The surface this binder covers on its target, a RecA-dependent recombination enhancement nuclease from an unclassified Caudoviricetes phage, consists of a cysteine-containing loop and a neighbouring helical face with aromatic and charged side chains. The binder meets it with its first and third helices. All structures and outcomes here come from a prediction model's assessment of the interface, not from measurement.

Target sequence: MSIDYSTFAFPKGSPKIKKKVQIKNKTNKLAYKEKKRESILTDNMERCYICGSKKCDIHEIFGGCRRQKSIEHKLVIPVCRHDHSNIRNFENWLHKTAQKKFEETHTREEFIKEFGKSFI

Starting binder: NEEDEDEEALQMFQYIMRRMFQRARSRASAYFKGDEEKLEIFLRALDFLEEEAEQLIEEAKEAGESASDDEIHRFRHMMRKLFRILFRIIKSQ

Predicted structure:
């Protein structure tokens, strides 16, 4: 079973739903940022994983329905806007790197259960 | 396909290396604004370092070698430290 990379990150909510979700999102945003402050892939969450730029977003290695599992297992990296816009240039490498790191403490079967397939 | 993975790893190494140098050059223009002598010295140092890095990658390709994730990670770490030191040394002149 492959991870669906044709992911549709489009919202289905109405503007009314977005407003109420925004109130919850402010609280969830603080908890979300706290959960994303650590990574098993790097010790430095303040600099872009690729180029070292200071202004970064946090990128979940496995997206879509696997996004929460990426956060749970600290499979996240800081990425600047430039490198995030070009993530297709290294996304396959990121998937393999993250899997290798996860498997230092888990089995291949556990990875497939959590993330849907093996990238290696 | 081990050969495909080896090429992918070296391509990623090269991509990261080039992005780090591109970022350092961009920062240097702002950091040394108004001091063309220090900027030139810094850019010459980056040219030398990038040429050395490109040569290492080319030698790895010719030897059929790959780059491990640990080597890429150590390279990123080393380069950040090196650029920081280079900025400080040249600025202090």
């Amino acid at each position: 079973m492959s991870i669906d990379y044709s992911t549709f990150a489009f919202p289905k909510g109405s503007p009314k739903i977005k407003k109420k979700v925004q109130i919850k999102n402010k609280t969830n945003k603080l908890a979300y940022k706290e959960k994303k402050r650590e990574s098993i892939l790097t010790d430095n969450m303040e600099r872009c994983y690729i180029c070292g730029s200071k202004k970064c977003d946090i990128h979940e290695i496995f997206g879509g329905c696997r996004r929460q599992k990426s956060i749970e297992h600290k499979l996240v990296i800081p990425v600047c806007r430039h490198d995030h816009s070009n993530i297709r240039n290294f996304e396959n490498w990121l998937h393999k790197t993250a899997q290798k790191k996860f498997e230092e403490t888990h089995t291949r079967e556990e990875f497939i259960k959590e993330f849907g397939k093996s990238f290696i | 396909n081990e050969e495909d993975e080896d090429e992918e790893a070296l391509q990623m190494f090269q991509y990261i290396m080039r992005r780090m140098f591109q970022r350092a050059r961009s920062r240097a223009s702002a950091y040394f604004k108004g001091d063309e002598e220090k900027l030139e010295i810094f850019l010459r140092a980056l040219d030398f370092l990038e040429e050395e890095a490109e040569q290492l990658i080319e030698e790895a390709k010719e030897a059929g070698e790959s780059a491990s994730d640990d080597e890429i990670h150590r390279f990123r770490h080393m380069m950040r430290k090196l650029f920081r030191i280079l900025f400080r040394i040249i600025k202090s002149q």

## Mutant 1: R19P+H73Y

Binder R19, in helix 1, lies against target I50, C51, H82 and D83 and forms a salt bridge with D83. H73, in helix 3, only grazes target L41. With both replaced, computed binding drops steeply, and the model cannot place the binder reliably. Proline removes the charge and tends to break helices, so it is the likelier culprit, though the replacements are not separated.

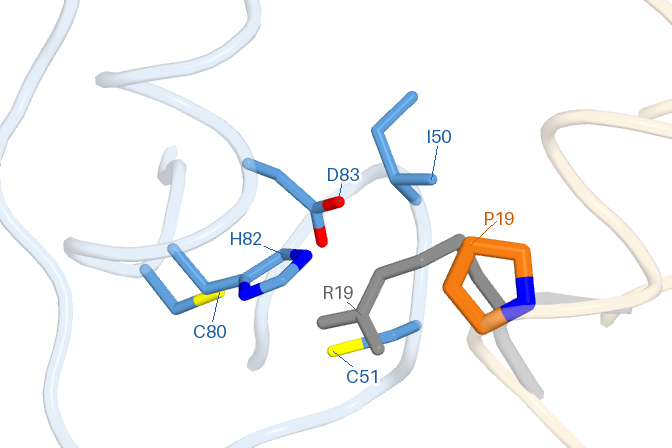
R19P beside target I50, C51, H82 and D83, with the old side chain gray, the new one orange and target residues blue. Throughout, dashed lines are the polar contacts of just the one model drawn; some don't hold up in repeat predictions, and the text doesn't count them.

## Mutant 2: Y15F+D69A

Binder Y15 rests on target I50, N89 and F90 and hydrogen-bonds to D83. Binder D69 hydrogen-bonds to target W93 and T97 and pairs with K100. This mutant comes out far behind the starting design in the prediction, with no dependable placement. Both replacements strip away polar groups that had partners, and either loss could be responsible.

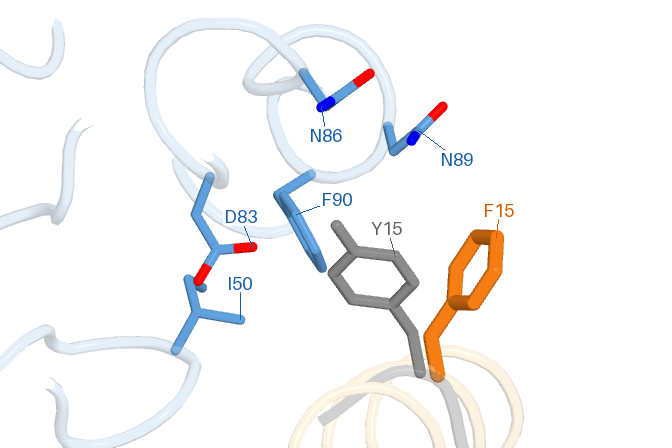
Y15F with target I50, D83, N86, N89 and F90.

## Mutant 3: R19K

Here the arginine paired with target D83 becomes lysine, with nothing else changed. By the model, the mutant is much less likely to bind, and its position is uncertain. Positive charge alone is apparently not enough. Arginine's longer reach and flat guanidinium group may let it engage D83 while also lying against I50, C51 and H82.

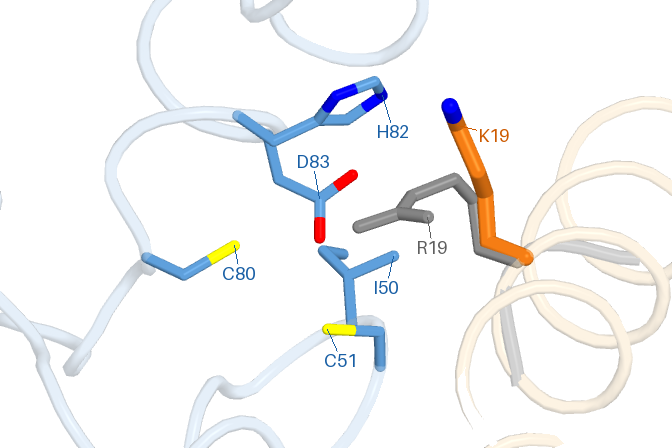
R19K near target I50, C51, H82 and D83.

## Mutant 4: M12R

Binder M12 nestles against the rings of target F90 and W93. Arginine here sends computed binding sharply down and leaves no trustworthy arrangement of the chains. The probable cost is putting a charge into a hydrophobic patch.

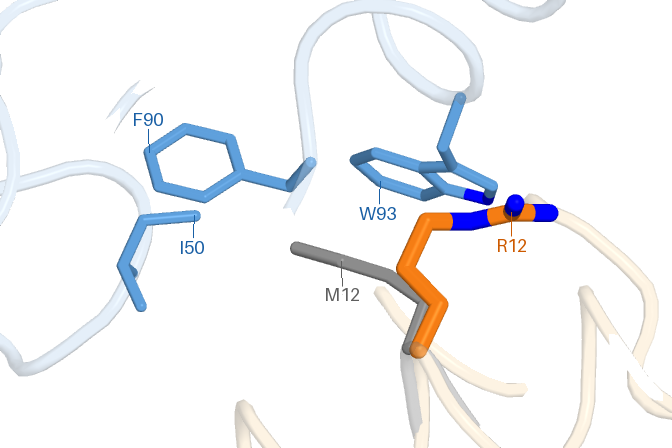
M12R with target I50, F90 and W93.

## Mutant 5: E8R+M20Y

Binder E8 forms a salt bridge with target K96, and M20 touches target C51. The double mutant falls behind in the prediction and is not placed with confidence. Reversing the charge could repel K96, while tyrosine could crowd the loop; this pair does not show which matters.

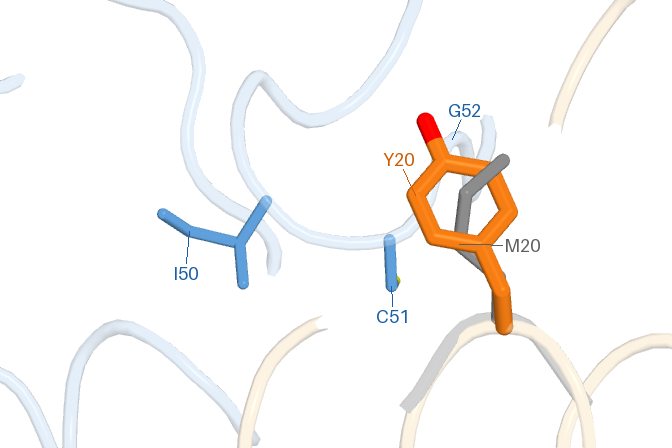
M20Y next to target I50, C51 and G52.

## Mutant 6: E8K+Y15I

These replacements remove the acid facing target K96 and the tyrosine spanning target I50, F90 and D83. Computed binding falls a long way, with no convincing complex. Lysine would face a like charge, and isoleucine offers neither a ring nor a hydroxyl, so both are plausible causes.

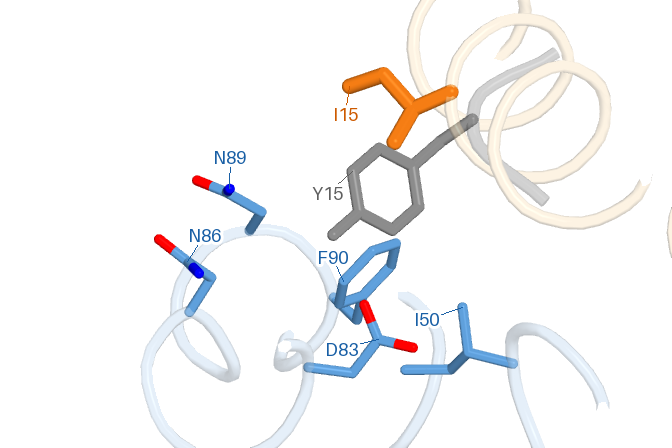
Y15I among target I50, D83, N86, N89 and F90.

## Mutant 7: M20F

The methionine against target C51 becomes phenylalanine. The model rates this mutant less likely to bind and finds no reliable position for it. Together with the mutant containing M20Y, this suggests that a rigid ring fits poorly beside the loop.

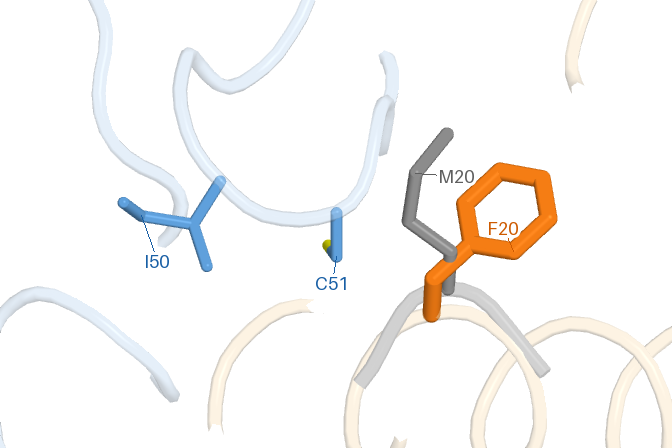
M20F beside target I50 and C51.

## Mutant 8: M12F+D69N

Binder M12 contacts target F90 and W93, while D69 engages W93, T97 and K100. This pair comes out ahead of the starting design in the prediction and becomes the current lead.

F12 keeps F90 and W93 and also reaches Y49 and I50, linking the target's loop to its helical face. N69 gives up the K100 salt bridge but hydrogen-bonds to Y49 and lies against W93 and T97. Elsewhere, binder H73 gains contacts with target T42 and the L41 backbone, and binder R23 loses its hydrogen bond to S53. Fuller hydrophobic packing is a reasonable explanation, but the credit belongs to the pair, and both replacements are carried forward.

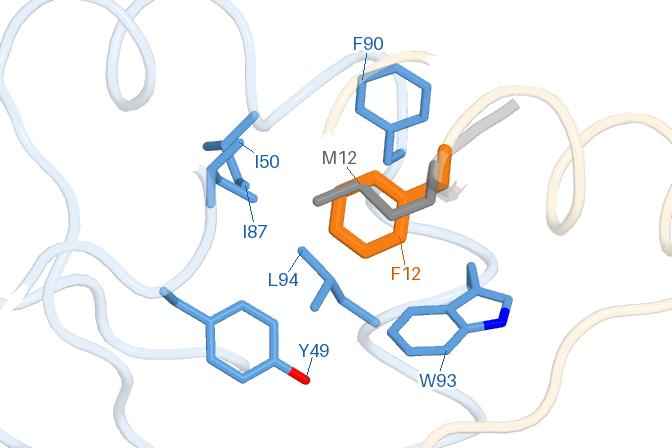
M12F surrounded by target Y49, I50, I87, F90, W93 and L94.

## Mutant 9: R23Y

In the current lead, binder R23 lies along target C51, G52 and S53, near the like charge of R47. Tyrosine leaves computed binding essentially unchanged, so it is not kept. Y23 preserves the loop contacts and hydrogen-bonds to R47, but the binder shifts: F12 and N69 lose their contacts with Y49, and H73 its bond to L41. The local gain may be cancelled by those losses.

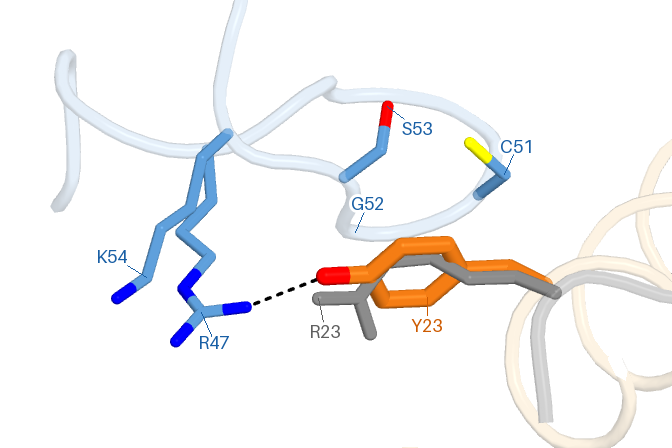
R23Y with target R47, C51, G52 and S53.

## Mutant 10: R19I

Isoleucine replaces the arginine that touches target I50, C51 and H82 and pairs with D83. The mutant lands far behind the current lead in the prediction. The binder sits in a different orientation, and I19 has no consistent target partner. Taken with the lysine result, this suggests the site needs arginine's shape and charge together.

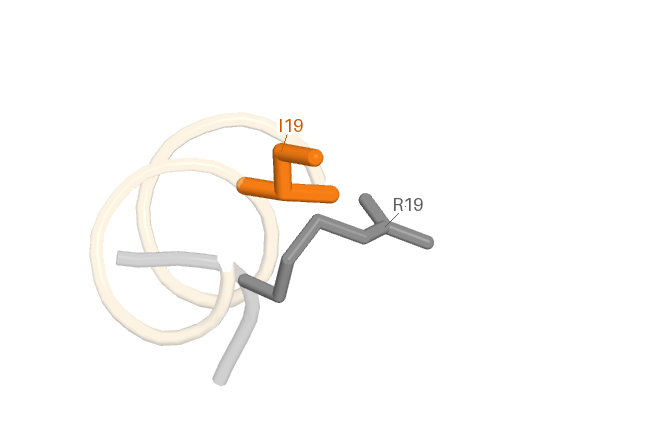
R19I, with no target residue close enough to be drawn.

## Mutant 11: F12L+R76L

Binder F12 contacts target Y49, I50, F90 and W93. Binder R76 leans on Y49 and hydrogen-bonds to its backbone. With leucine at both positions, the design is much less likely to bind, by the model, and its placement is unresolved. Leucine may fill the aromatic patch less well, and its side chain cannot make the bond to Y49. Either could contribute.

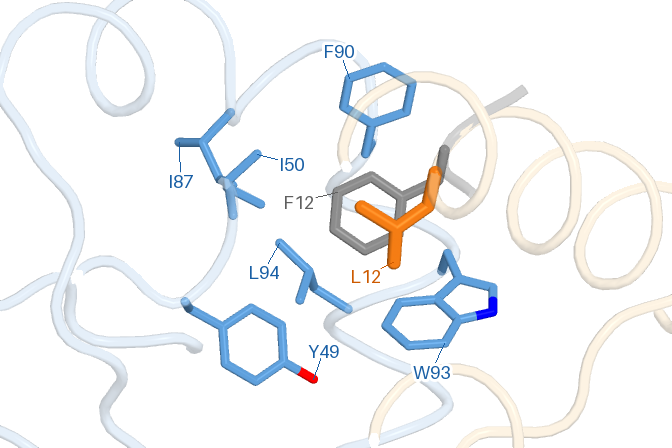
F12L within reach of target Y49, I50, F90 and W93.

## Mutant 12: R23Q+R76P

Both arginines face the target loop, R23 along C51 to S53 and R76 at Y49. Computed binding goes down relative to the current lead. In a shifted complex, Q23 touches only C51, P76 just brushes Y49 and I50, and binder N69 loses its hydrogen bond to Y49. A looser hold on the loop probably outweighs any relief from repulsion by R47, and proline may also distort helix 3.

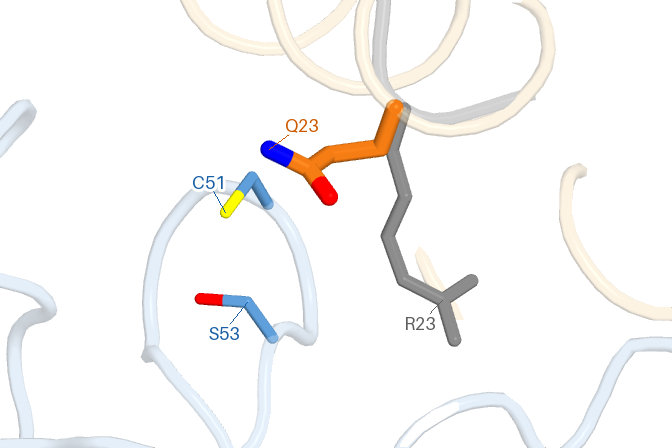
R23Q near target C51 and S53.

## Mutant 13: M20T

The methionine resting on target C51 now becomes threonine. This mutant pulls ahead in the prediction and takes over as the current lead.

T20 itself makes only glancing contact with I50, but the binder shifts. Binder E5 trades its salt bridge with target K96 for one with K100, E8 pairs with K96, and A9 settles on W93, while H73 loses L41 and T42. Since the mutants with rings here fell behind, a smaller side chain may be giving helix 1 room to seat itself.

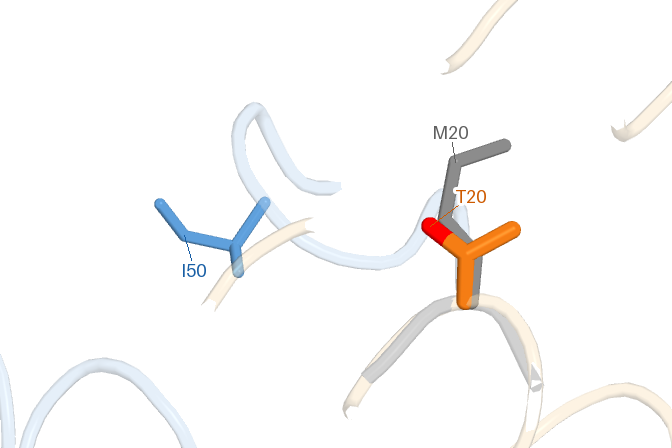
M20T beside target I50.

## Mutant 14: R76K+R80V

In the current lead, binder R76 hydrogen-bonds to the backbone of target Y49, and R80 sits near the like charge of target R47. By the model this pair is more likely to bind, and it becomes the current lead. The binder shifts again, with K76 preserving the backbone bond and V80 making no lasting contact. Removing repulsion while keeping a hydrogen-bond donor could explain the gain, though neither replacement is tested alone.

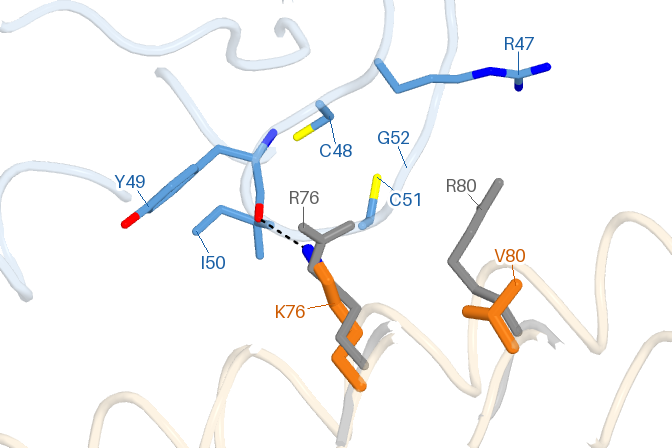
R76K+R80V alongside target R47, C48, Y49 and I50.

## Mutant 15: Y15W

Binder Y15 now lies against target I50, D83 and F90 and hydrogen-bonds to D83 and N86. Tryptophan brings a large fall in computed binding, and the model no longer settles on a complex. The bigger ring system probably fits badly and cannot reproduce the hydroxyl's bonds. The mutants containing F15 or I15 lacked that hydroxyl too.

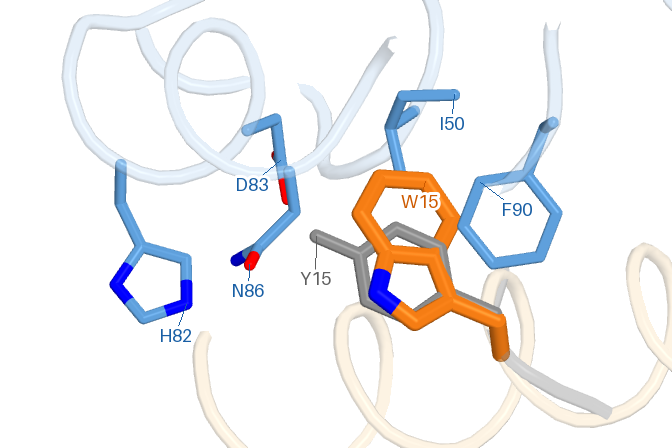
Y15W with target I50, H82, D83, N86 and F90.

## Mutant 16: Y15W+R23Y

This combines replacement of the tyrosine bonded to target D83 and N86 with replacement of the arginine near target R47. The prediction puts it far behind the current lead, with no credible placement. Y15W alone is enough for such a drop, and R23Y, neutral in an earlier lead, does not rescue it.

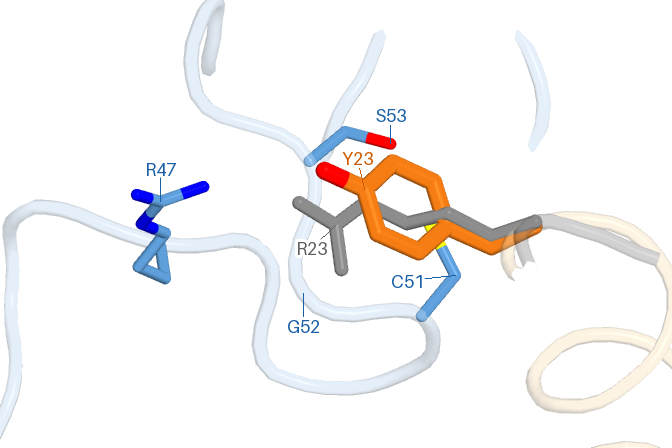
R23Y near target R47, C51, G52 and S53.

## The resulting design

The best design overall is mutant 14, carrying M12F+M20T+D69N+R76K+R80V. It comes out far ahead of the start in the prediction, and the model is confident about its interface.

Its sequence: NEEDEDEEALQFFQYIMRRTFQRARSRASAYFKGDEEKLEIFLRALDFLEEEAEQLIEEAKEAGESASNDEIHRFKHMMVKLFRILFRIIKSQ

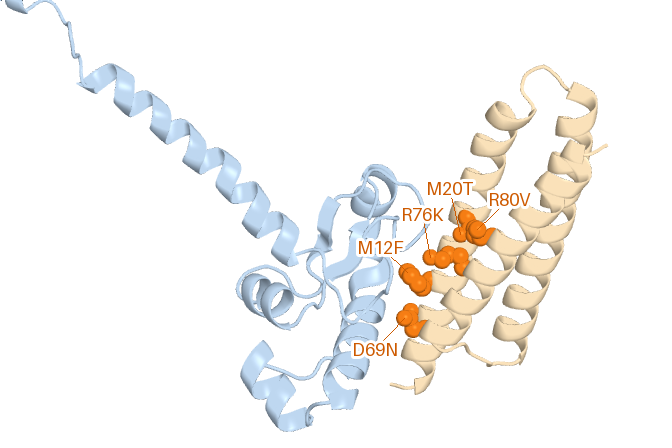
The whole final complex, with the target pale blue, the binder pale orange and side chains that differ from the start as orange spheres.

## What this target wants

The predictions favor an interface centred on binder helix 1. Position 19 calls for arginine and position 15 for tyrosine, both engaging target D83 while lying against I50. Position 12 needs a large hydrophobic side chain among target Y49, I50, F90 and W93, with phenylalanine in the best design. Nearby, A9 rests on W93, and the acids E5 and E8 complement K100 and K96. Position 20 does best with a small residue such as threonine, while 23 accepts arginine or tyrosine.

On helix 3, the modelled interface uses polar side chains, N69, H73 and K76, to hydrogen-bond to target Y49. A neutral residue at 80 appears preferable near R47, although that evidence comes from a paired change.

The predictions argue against replacing R19 or Y15, putting a charge at 12, or placing a ring at 20. More tentatively, since these appear only in double mutants, they also discourage a positive charge at 8, loss of the donor at 76, and proline in either contacting helix.